Interviewer: What surface does the binder cover on this ArsR-family DNA-binding regulator from Actinomycetes? Here are the sequences.

Target: MTQDLDVRLLGVDELTSPADRARLLAPQLKALGDPNRLHLVLLLAEGPATVRELTDASGMGQTLVSHHLAPLREEGLVAVTPRGRSNVYALCCEALAGPVKTLATLAALTPEGADACCR

Starting binder, a 68-residue minibinder: SETELDKIERAVDRIRRKHPGLPEDAIEFLENLRARARAMQSGRPTRRQLRSMRRIRRFLRRIWEKLQ

The two are predicted to dock like this:
Amino acid sequence: MTQDLDVRLLGVDELTSPADRARLLAPQLKALGDPNRLHLVLLLAEGPATVRELTDASGMGQTLVSHHLAPLREEGLVAVTPRGRSNVYALCCEALAGPVKTLATLAALTPEGADACCR
Amino acid sequence: SETELDKIERAVDRIRRKHPGLPEDAIEFLENLRARARAMQSGRPTRRQLRSMRRIRRFLRRIWEKLQ
Repeated sequence: MTQDLDVRLLGVDELTSPADRARLLAPQLKALGDPNRLHLVLLLAEGPATVRELTDASGMGQTLVSHHLAPLREEGLVAVTPRGRSNVYALCCEALAGPVKTLATLAALTPEGADACCR
Repeated sequence: SETELDKIERAVDRIRRKHPGLPEDAIEFLENLRARARAMQSGRPTRRQLRSMRRIRRFLRRIWEKLQ
């Protein structure tokens, strides 16, 4: 019971260090930080797709699509599910939410609320 | 035998069961780590992915230790 009261004050900032958060999130942000990979992510936001479907929609060659899907899969930003002889890729929206919410939280800071922000 | 994903699942479940009063942002953070691990396991995990999953598991252990 008393331990429950203490834990209500223990958000992410209290449970983790900035260094640890950076170590966990930076690989995901690096994977997103490429125009071709971000293009594929935006296409997958429309729904799950095979490599062939992404090739057709993006105009990239199939080898280039597969090349860029690998870092996204490696960092857990997309999941792959076999369907017959094809693989279907889908965004892992909850996994993507970590880095996105971190950036959105930082972007929501205003000069009125945070003296650390640029003007 | 128990996979790295199984260990991460158990770690998140244990923290949440023992400390249901954690703030919503802490709960979401734990669930984001679970989802990331599940996505990595969706295919056969690579050596790099297994290393990343072990890092997540050790990080969850640190959180558990802080909550003791």

Designer: Its second and third helices cover hydrophobic target residues such as Val12, Leu15 and Leu24, the acidic pair Glu74 and Glu75, and the helix beginning at Glu94. All structures and outcomes here are computer predictions, with no binding measured.

Interviewer: Is the binder mutation Asn32Ser a predicted improvement or a regression?

Designer: An improvement, and it is kept. In the second helix, Asn32 hydrogen-bonds to the target's Glu94 backbone, whereas serine only grazes that area. Binder Phe29 gains contact with target Leu25, so the smaller residue may let its neighbours settle closer.

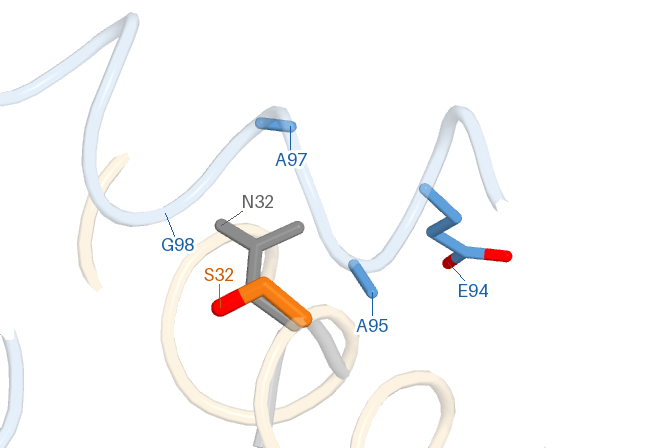
Asn32Ser near Glu94 and Gly98, with the old side chain gray, the new one orange and target residues blue. Dashes in these pictures mark polar contacts in a single prediction; the text goes by what most predictions agree on, which may be fewer bonds.

Interviewer: Do Leu22Ile and Ala35Arg make the best design so far bind better?

Designer: No, predicted binding is far worse. Ile22 meets target Val7 and Arg35 forms a salt bridge with target Glu94, but binder Ser42 and Gln49 lose hydrogen bonds. Arginine may be too bulky here, though its effect isn't isolated.

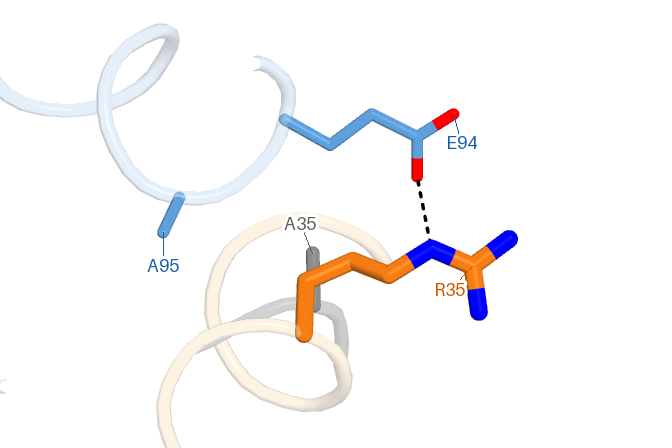
Ala35Arg beside target Glu94 and Ala95.

Interviewer: I need at least a match for the best design so far. Do Leu22Ile, Ala26Ser, Leu33Phe and Ala35Leu clear that bar?

Designer: No, the prediction falls far short. Ile22 makes little contact, and Phe33 still meets target Leu24. Ser26 hydrogen-bonds to the target's Val12 backbone, but binder Asp25 stops doing so, and Leu35 loses target Ala95. No single culprit emerges.

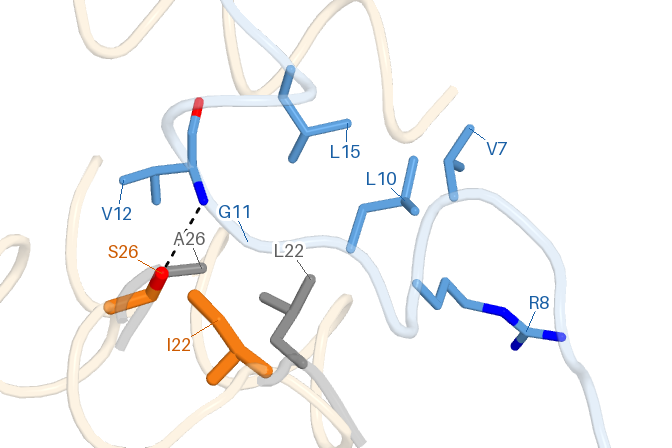
Ala26Ser and Leu22Ile near target Val7, Leu10 and Val12.

Interviewer: Do Arg36Met and Arg48Ile improve recognition?

Designer: No, predicted recognition is far worse, with no reliable placement of the binder. Arg36 hydrogen-bonds to target Gln28 and the Leu24 backbone and pairs with Glu75, while Arg48 lies against target Glu74. Removing two positive charges beside an acidic patch is probably costly.

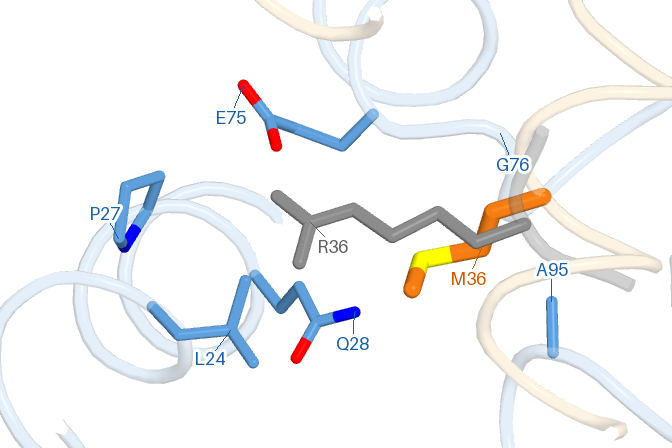
Arg36Met with target Leu24, Gln28 and Glu75.

Interviewer: Is binding gained or reduced with His19Phe, Phe29Val, Gln49Leu and Phe59Ala?

Designer: Greatly reduced, in the prediction. Val29 loses target Leu24 and Leu25, and Ala59 loses target Thr16 and Asp20. Leu49 cannot make glutamine's hydrogen bonds, and Phe19 only brushes target Val7. All four thin the interface.

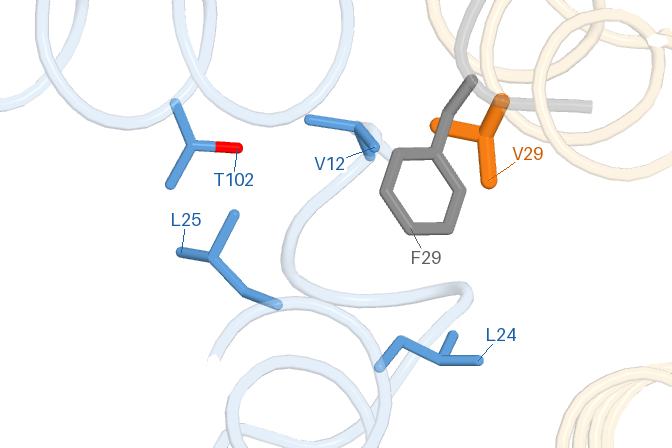
Phe29Val with target Val12, Leu24 and Leu25.

Interviewer: Are Pro23Ser, Ser32Asn, Ser42Ala and Phe59Glu an improvement or a regression?

Designer: A large predicted regression. Ser23 and Asn32 make hydrogen bonds, but Ala42 loses one to the target's Val80 backbone. Glu59 puts negative charge beside target Asp20, a plausible source of repulsion.

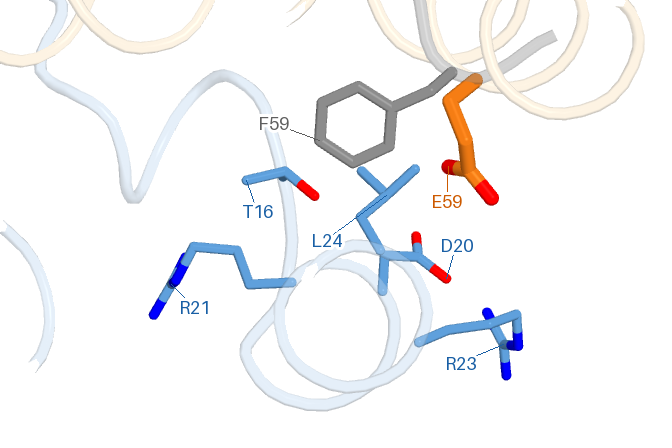
Phe59Glu with target Thr16, Asp20 and Leu24.

Interviewer: Do Arg36Glu and Arg55Leu make it bind better?

Designer: No, it is predicted to bind far worse, and the model cannot place it with confidence. Arg55 had rested against target Arg23 and Leu24. I suspect position 36 more, since acid replaces the partner of target Glu75.

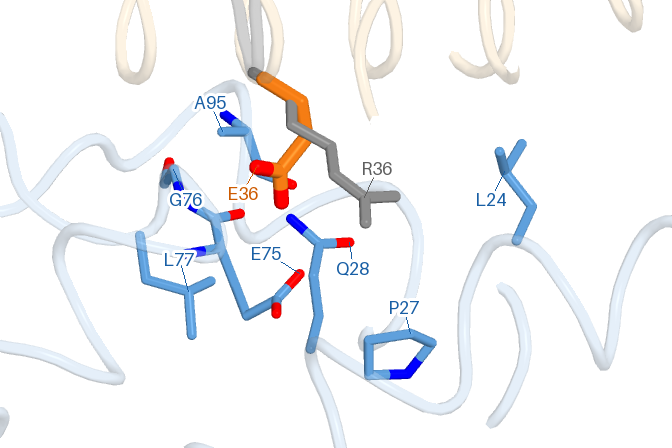
Arg36Glu laid onto the earlier design's pose, near target Gln28 and Glu75.

Interviewer: Do Ala35Gly, Gln49Arg, Ile63Lys and Lys66Ile at least match the best design so far?

Designer: No, they fall far short in the prediction. Lys63 gains a salt bridge with target Asp20, but Arg49 trades backbone hydrogen bonds for a like charge beside target Arg73. Gly35 makes little contact, and Ile66 loses target Leu15.

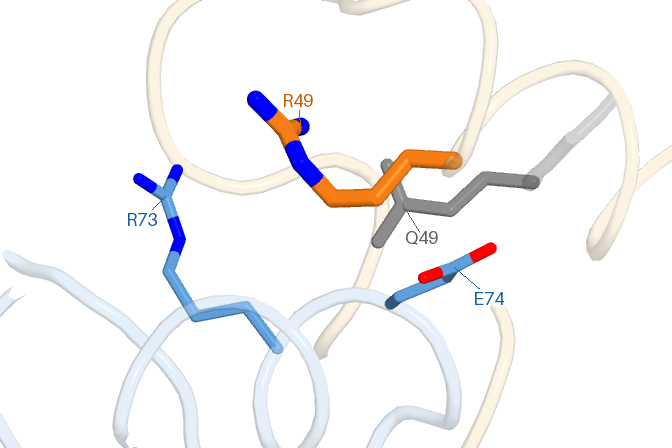
Gln49Arg beside target Arg73 and Glu74.

Interviewer: Does Ala35Asn alone improve recognition?

Designer: No, predicted recognition worsens. Asparagine keeps target Glu94 but loses Ala95, and binder Phe29 leaves target Leu24 and Leu25. I infer that alanine fits snugly here, and something larger shifts the helix.

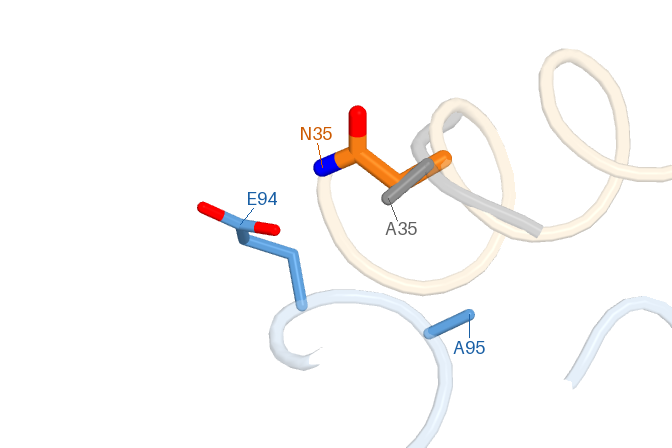
Ala35Asn beside target Glu94 and Ala95.

Interviewer: Is binding gained or reduced with Arg48Leu, Phe59Lys, Arg62Lys and Lys66His?

Designer: Predicted binding is sharply reduced, with no dependable arrangement of the complex. These third-helix mutations remove a charge near target Glu74 and an aromatic ring over Leu24, and alter the partners of target Asp20 and Glu14. Their effects can't be separated.

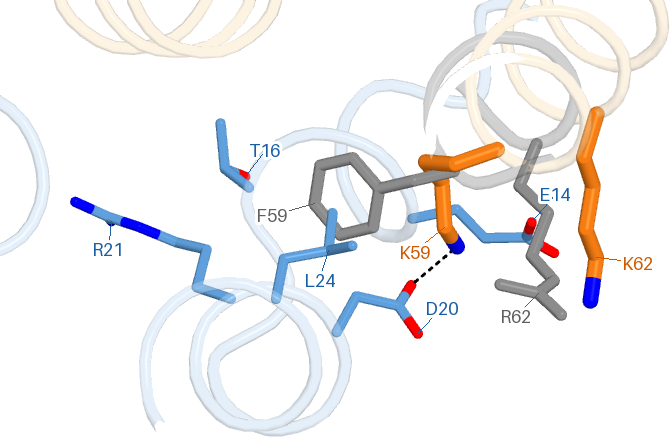
Phe59Lys and Arg62Lys near target Asp20 and Leu24.

Interviewer: Are Ser32His, Ala35Asn, Gln49Glu and Phe59Ala an improvement or a regression?

Designer: A predicted regression. His32 reaches target Ala95 and Gly98, and Glu49 pairs with target Arg73, but Ala59 keeps only target Leu24. Binder Phe29 loses both target leucines, as with Ala35Asn alone.

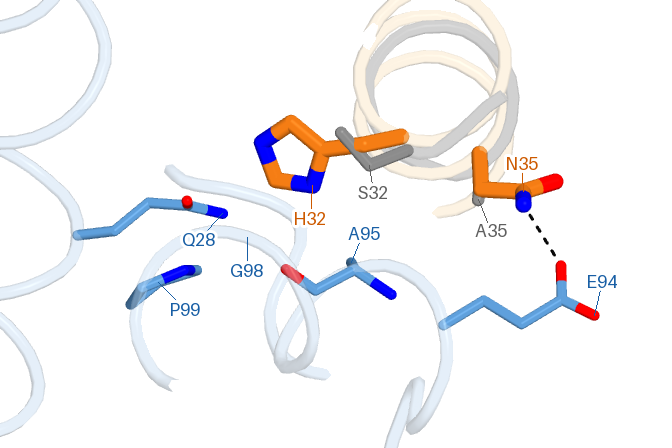
Ser32His and Ala35Asn near target Glu94, Ala95 and Gly98.

Interviewer: Do Pro23Gln and Thr46Ala make it bind better?

Designer: No, predicted binding is far worse, and the binder's position becomes uncertain. Both sit in loops: Pro23 rests on target Arg8 and Leu10, and Thr46 hydrogen-bonds to target Glu74. Losing proline's rigidity or threonine's hydroxyl could each matter.

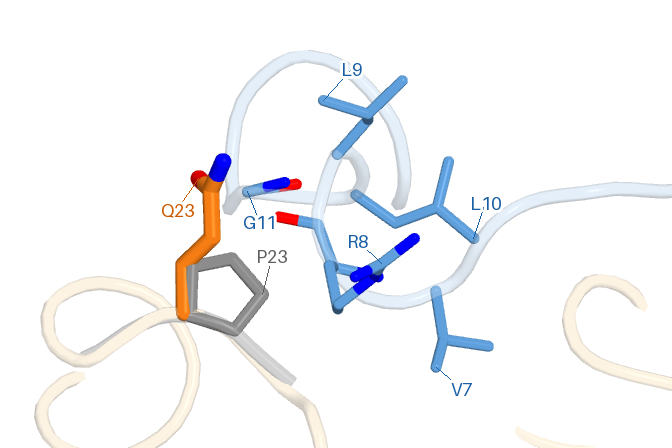
Pro23Gln laid onto the earlier design's pose, near target Arg8 and Leu10.

Interviewer: Does Arg48Lys at least equal the best design so far?

Designer: Yes, it matches it in the prediction, though it isn't adopted. Lysine keeps contact with target Glu74 and adds a salt bridge to Glu75. Either positive side chain seems to serve.

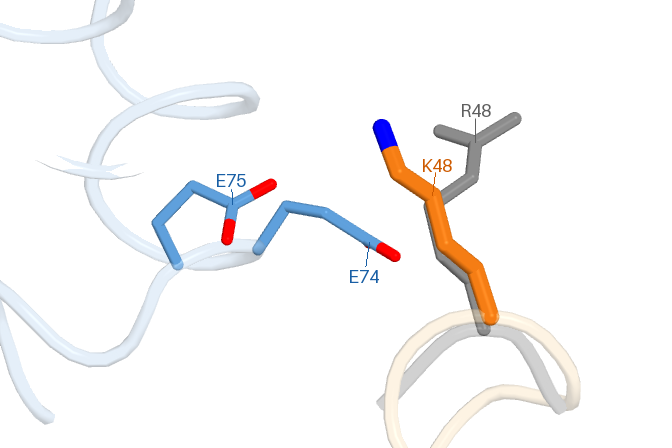
Arg48Lys with target Glu74 and Glu75.

Interviewer: Does Arg36His improve recognition?

Designer: No, predicted recognition is far worse. Histidine still hydrogen-bonds to target Gln28, but loses the Glu75 salt bridge and the bond to Leu24's backbone. Binder Phe29 and Leu33 also leave target Leu24. This lone mutation suggests arginine's reach and charge anchor the helix.

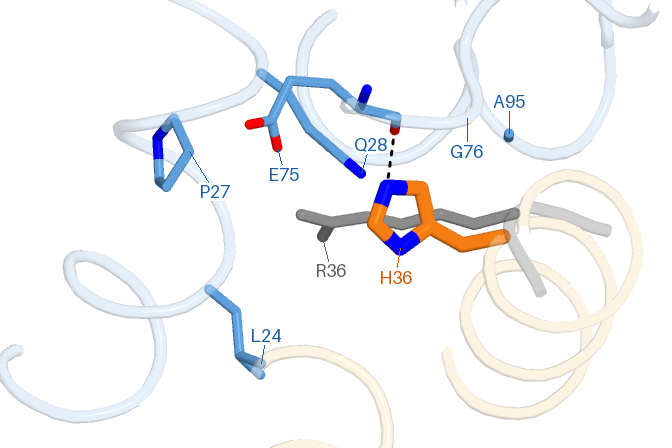
Arg36His with target Leu24, Gln28 and Glu75.

Interviewer: Is binding gained or reduced with Phe29Trp and Arg44Gly?

Designer: Gained, in the prediction, and both are kept. Tryptophan holds target Val12 and Leu25 and trades Leu24 for Arg21, while binder Ser32 gains hydrogen bonds to the target backbone. Gly44 keeps its backbone bond to target Arg73. The larger ring may fill the site better, but either mutation could be responsible.

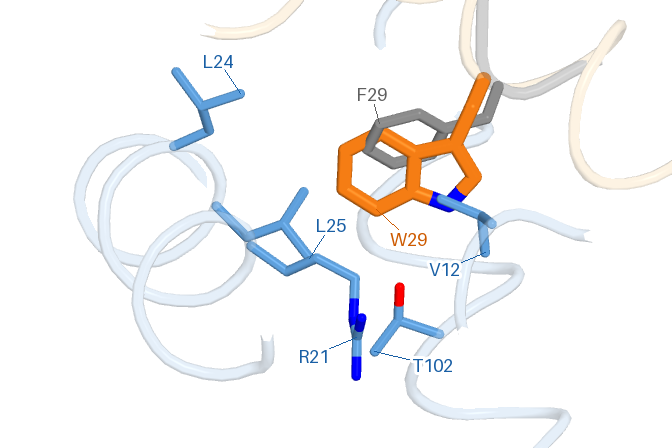
Phe29Trp with target Val12, Arg21 and Leu25.

Interviewer: Is Met40Asn an improvement or a regression?

Designer: A large predicted regression, leaving no trustworthy docking. Met40 lies against target Glu75, and shorter, polar asparagine probably cannot replace that snug contact.

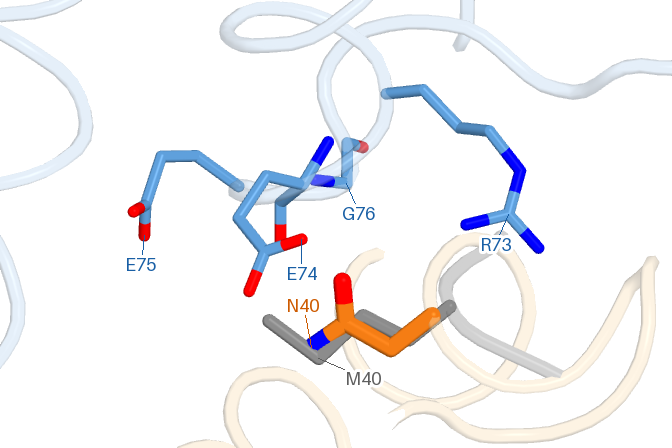
Met40Asn laid onto the earlier design's pose, near target Glu74 and Glu75.

Interviewer: Does Arg55Glu make it bind better?

Designer: No, predicted binding stays about the same, so Arg55 remains. Glutamate largely withdraws from target Arg23 and Leu24. Tolerating a charge reversal suggests this position contributes little.

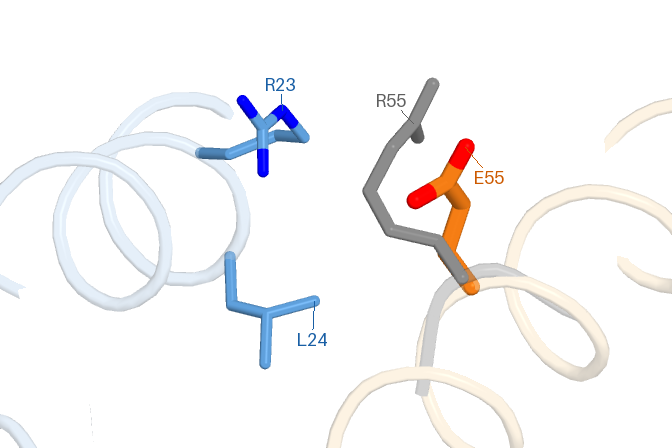
Arg55Glu near target Arg23 and Leu24.

Interviewer: Do Gly21Asn, Glu28Gln, Gln49Lys and Gln68Arg hold level with the best design so far?

Designer: No, the prediction falls short. Binder positions 21 and 68 hardly meet the target. Gln28 gives up the salt bridge to target Lys101, Lys49 brings positive charge near target Arg73, and binder Ser32 loses hydrogen bonds. Any of these might contribute.

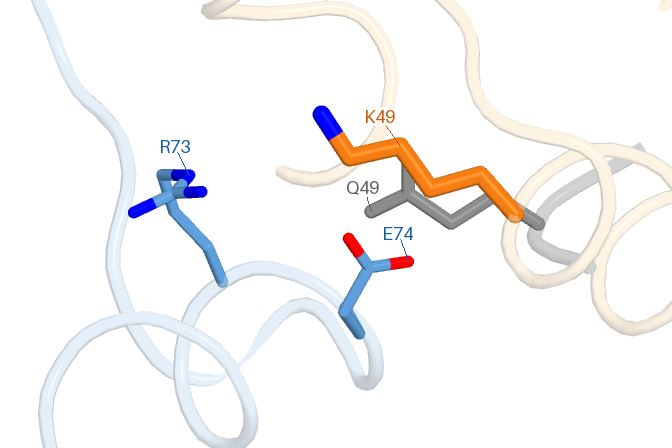
Gln49Lys beside target Arg73 and Glu74.

Interviewer: Do Ile27Val, Glu28Asp, Ser42Met and Arg48Lys improve recognition?

Designer: Yes, predicted recognition improves, and all four are kept. Val27 makes no lasting target contact, Asp28 preserves the bridge to target Lys101, and Lys48 preserves that to Glu75. Met42 exchanges hydrogen bonds for contact with target Ala79, while binder Trp29 gains target Gly98 and Pro99. Arg48Lys was neutral earlier, but no single mutation can be credited.

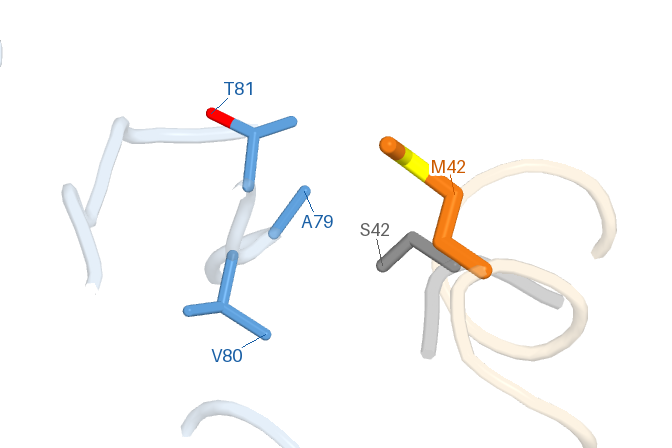
Ser42Met beside target Ala79, Val80 and Thr81.

Interviewer: Which design is best overall?

Designer: That one, predicted to bind far better than the start. It carries Ile27Val, Glu28Asp, Phe29Trp, Asn32Ser, Ser42Met, Arg44Gly and Arg48Lys.

Its sequence is: SETELDKIERAVDRIRRKHPGLPEDAVDWLESLRARARAMQMGGPTRKQLRSMRRIRRFLRRIWEKLQ

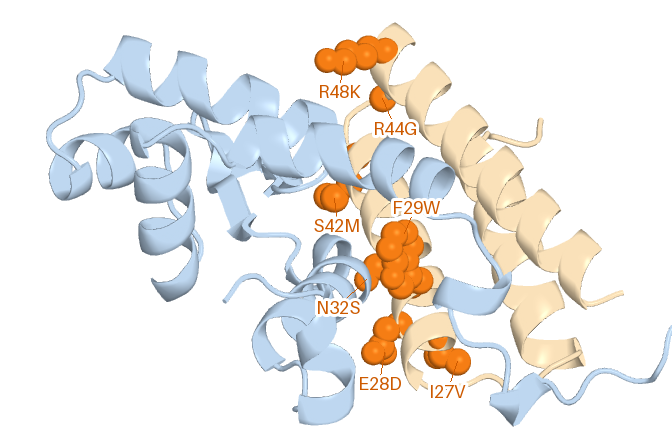
The final complex, with the target pale blue, the binder pale orange and side chains that differ from the start as orange spheres.

Interviewer: What does this target want from a binder?

Designer: The predictions most clearly favor Arg36 and Met40 against target Glu75, with small residues, Ser32 and Ala35, facing the target helix at Glu94. With less direct evidence, they favor large aromatics at binder positions 29 and 59 over the hydrophobic patch, an acid at 28 for target Lys101, a positive charge at 48, and Gln49 for backbone hydrogen bonds. Binder Pro23 and Thr46 seem worth keeping, while position 55 looks tolerant.

They discourage replacing Arg36 or Met40, enlarging Ala35, and putting like charges beside target Asp20 or Arg73. A new salt bridge is no guarantee of better predicted binding when the surrounding fit suffers.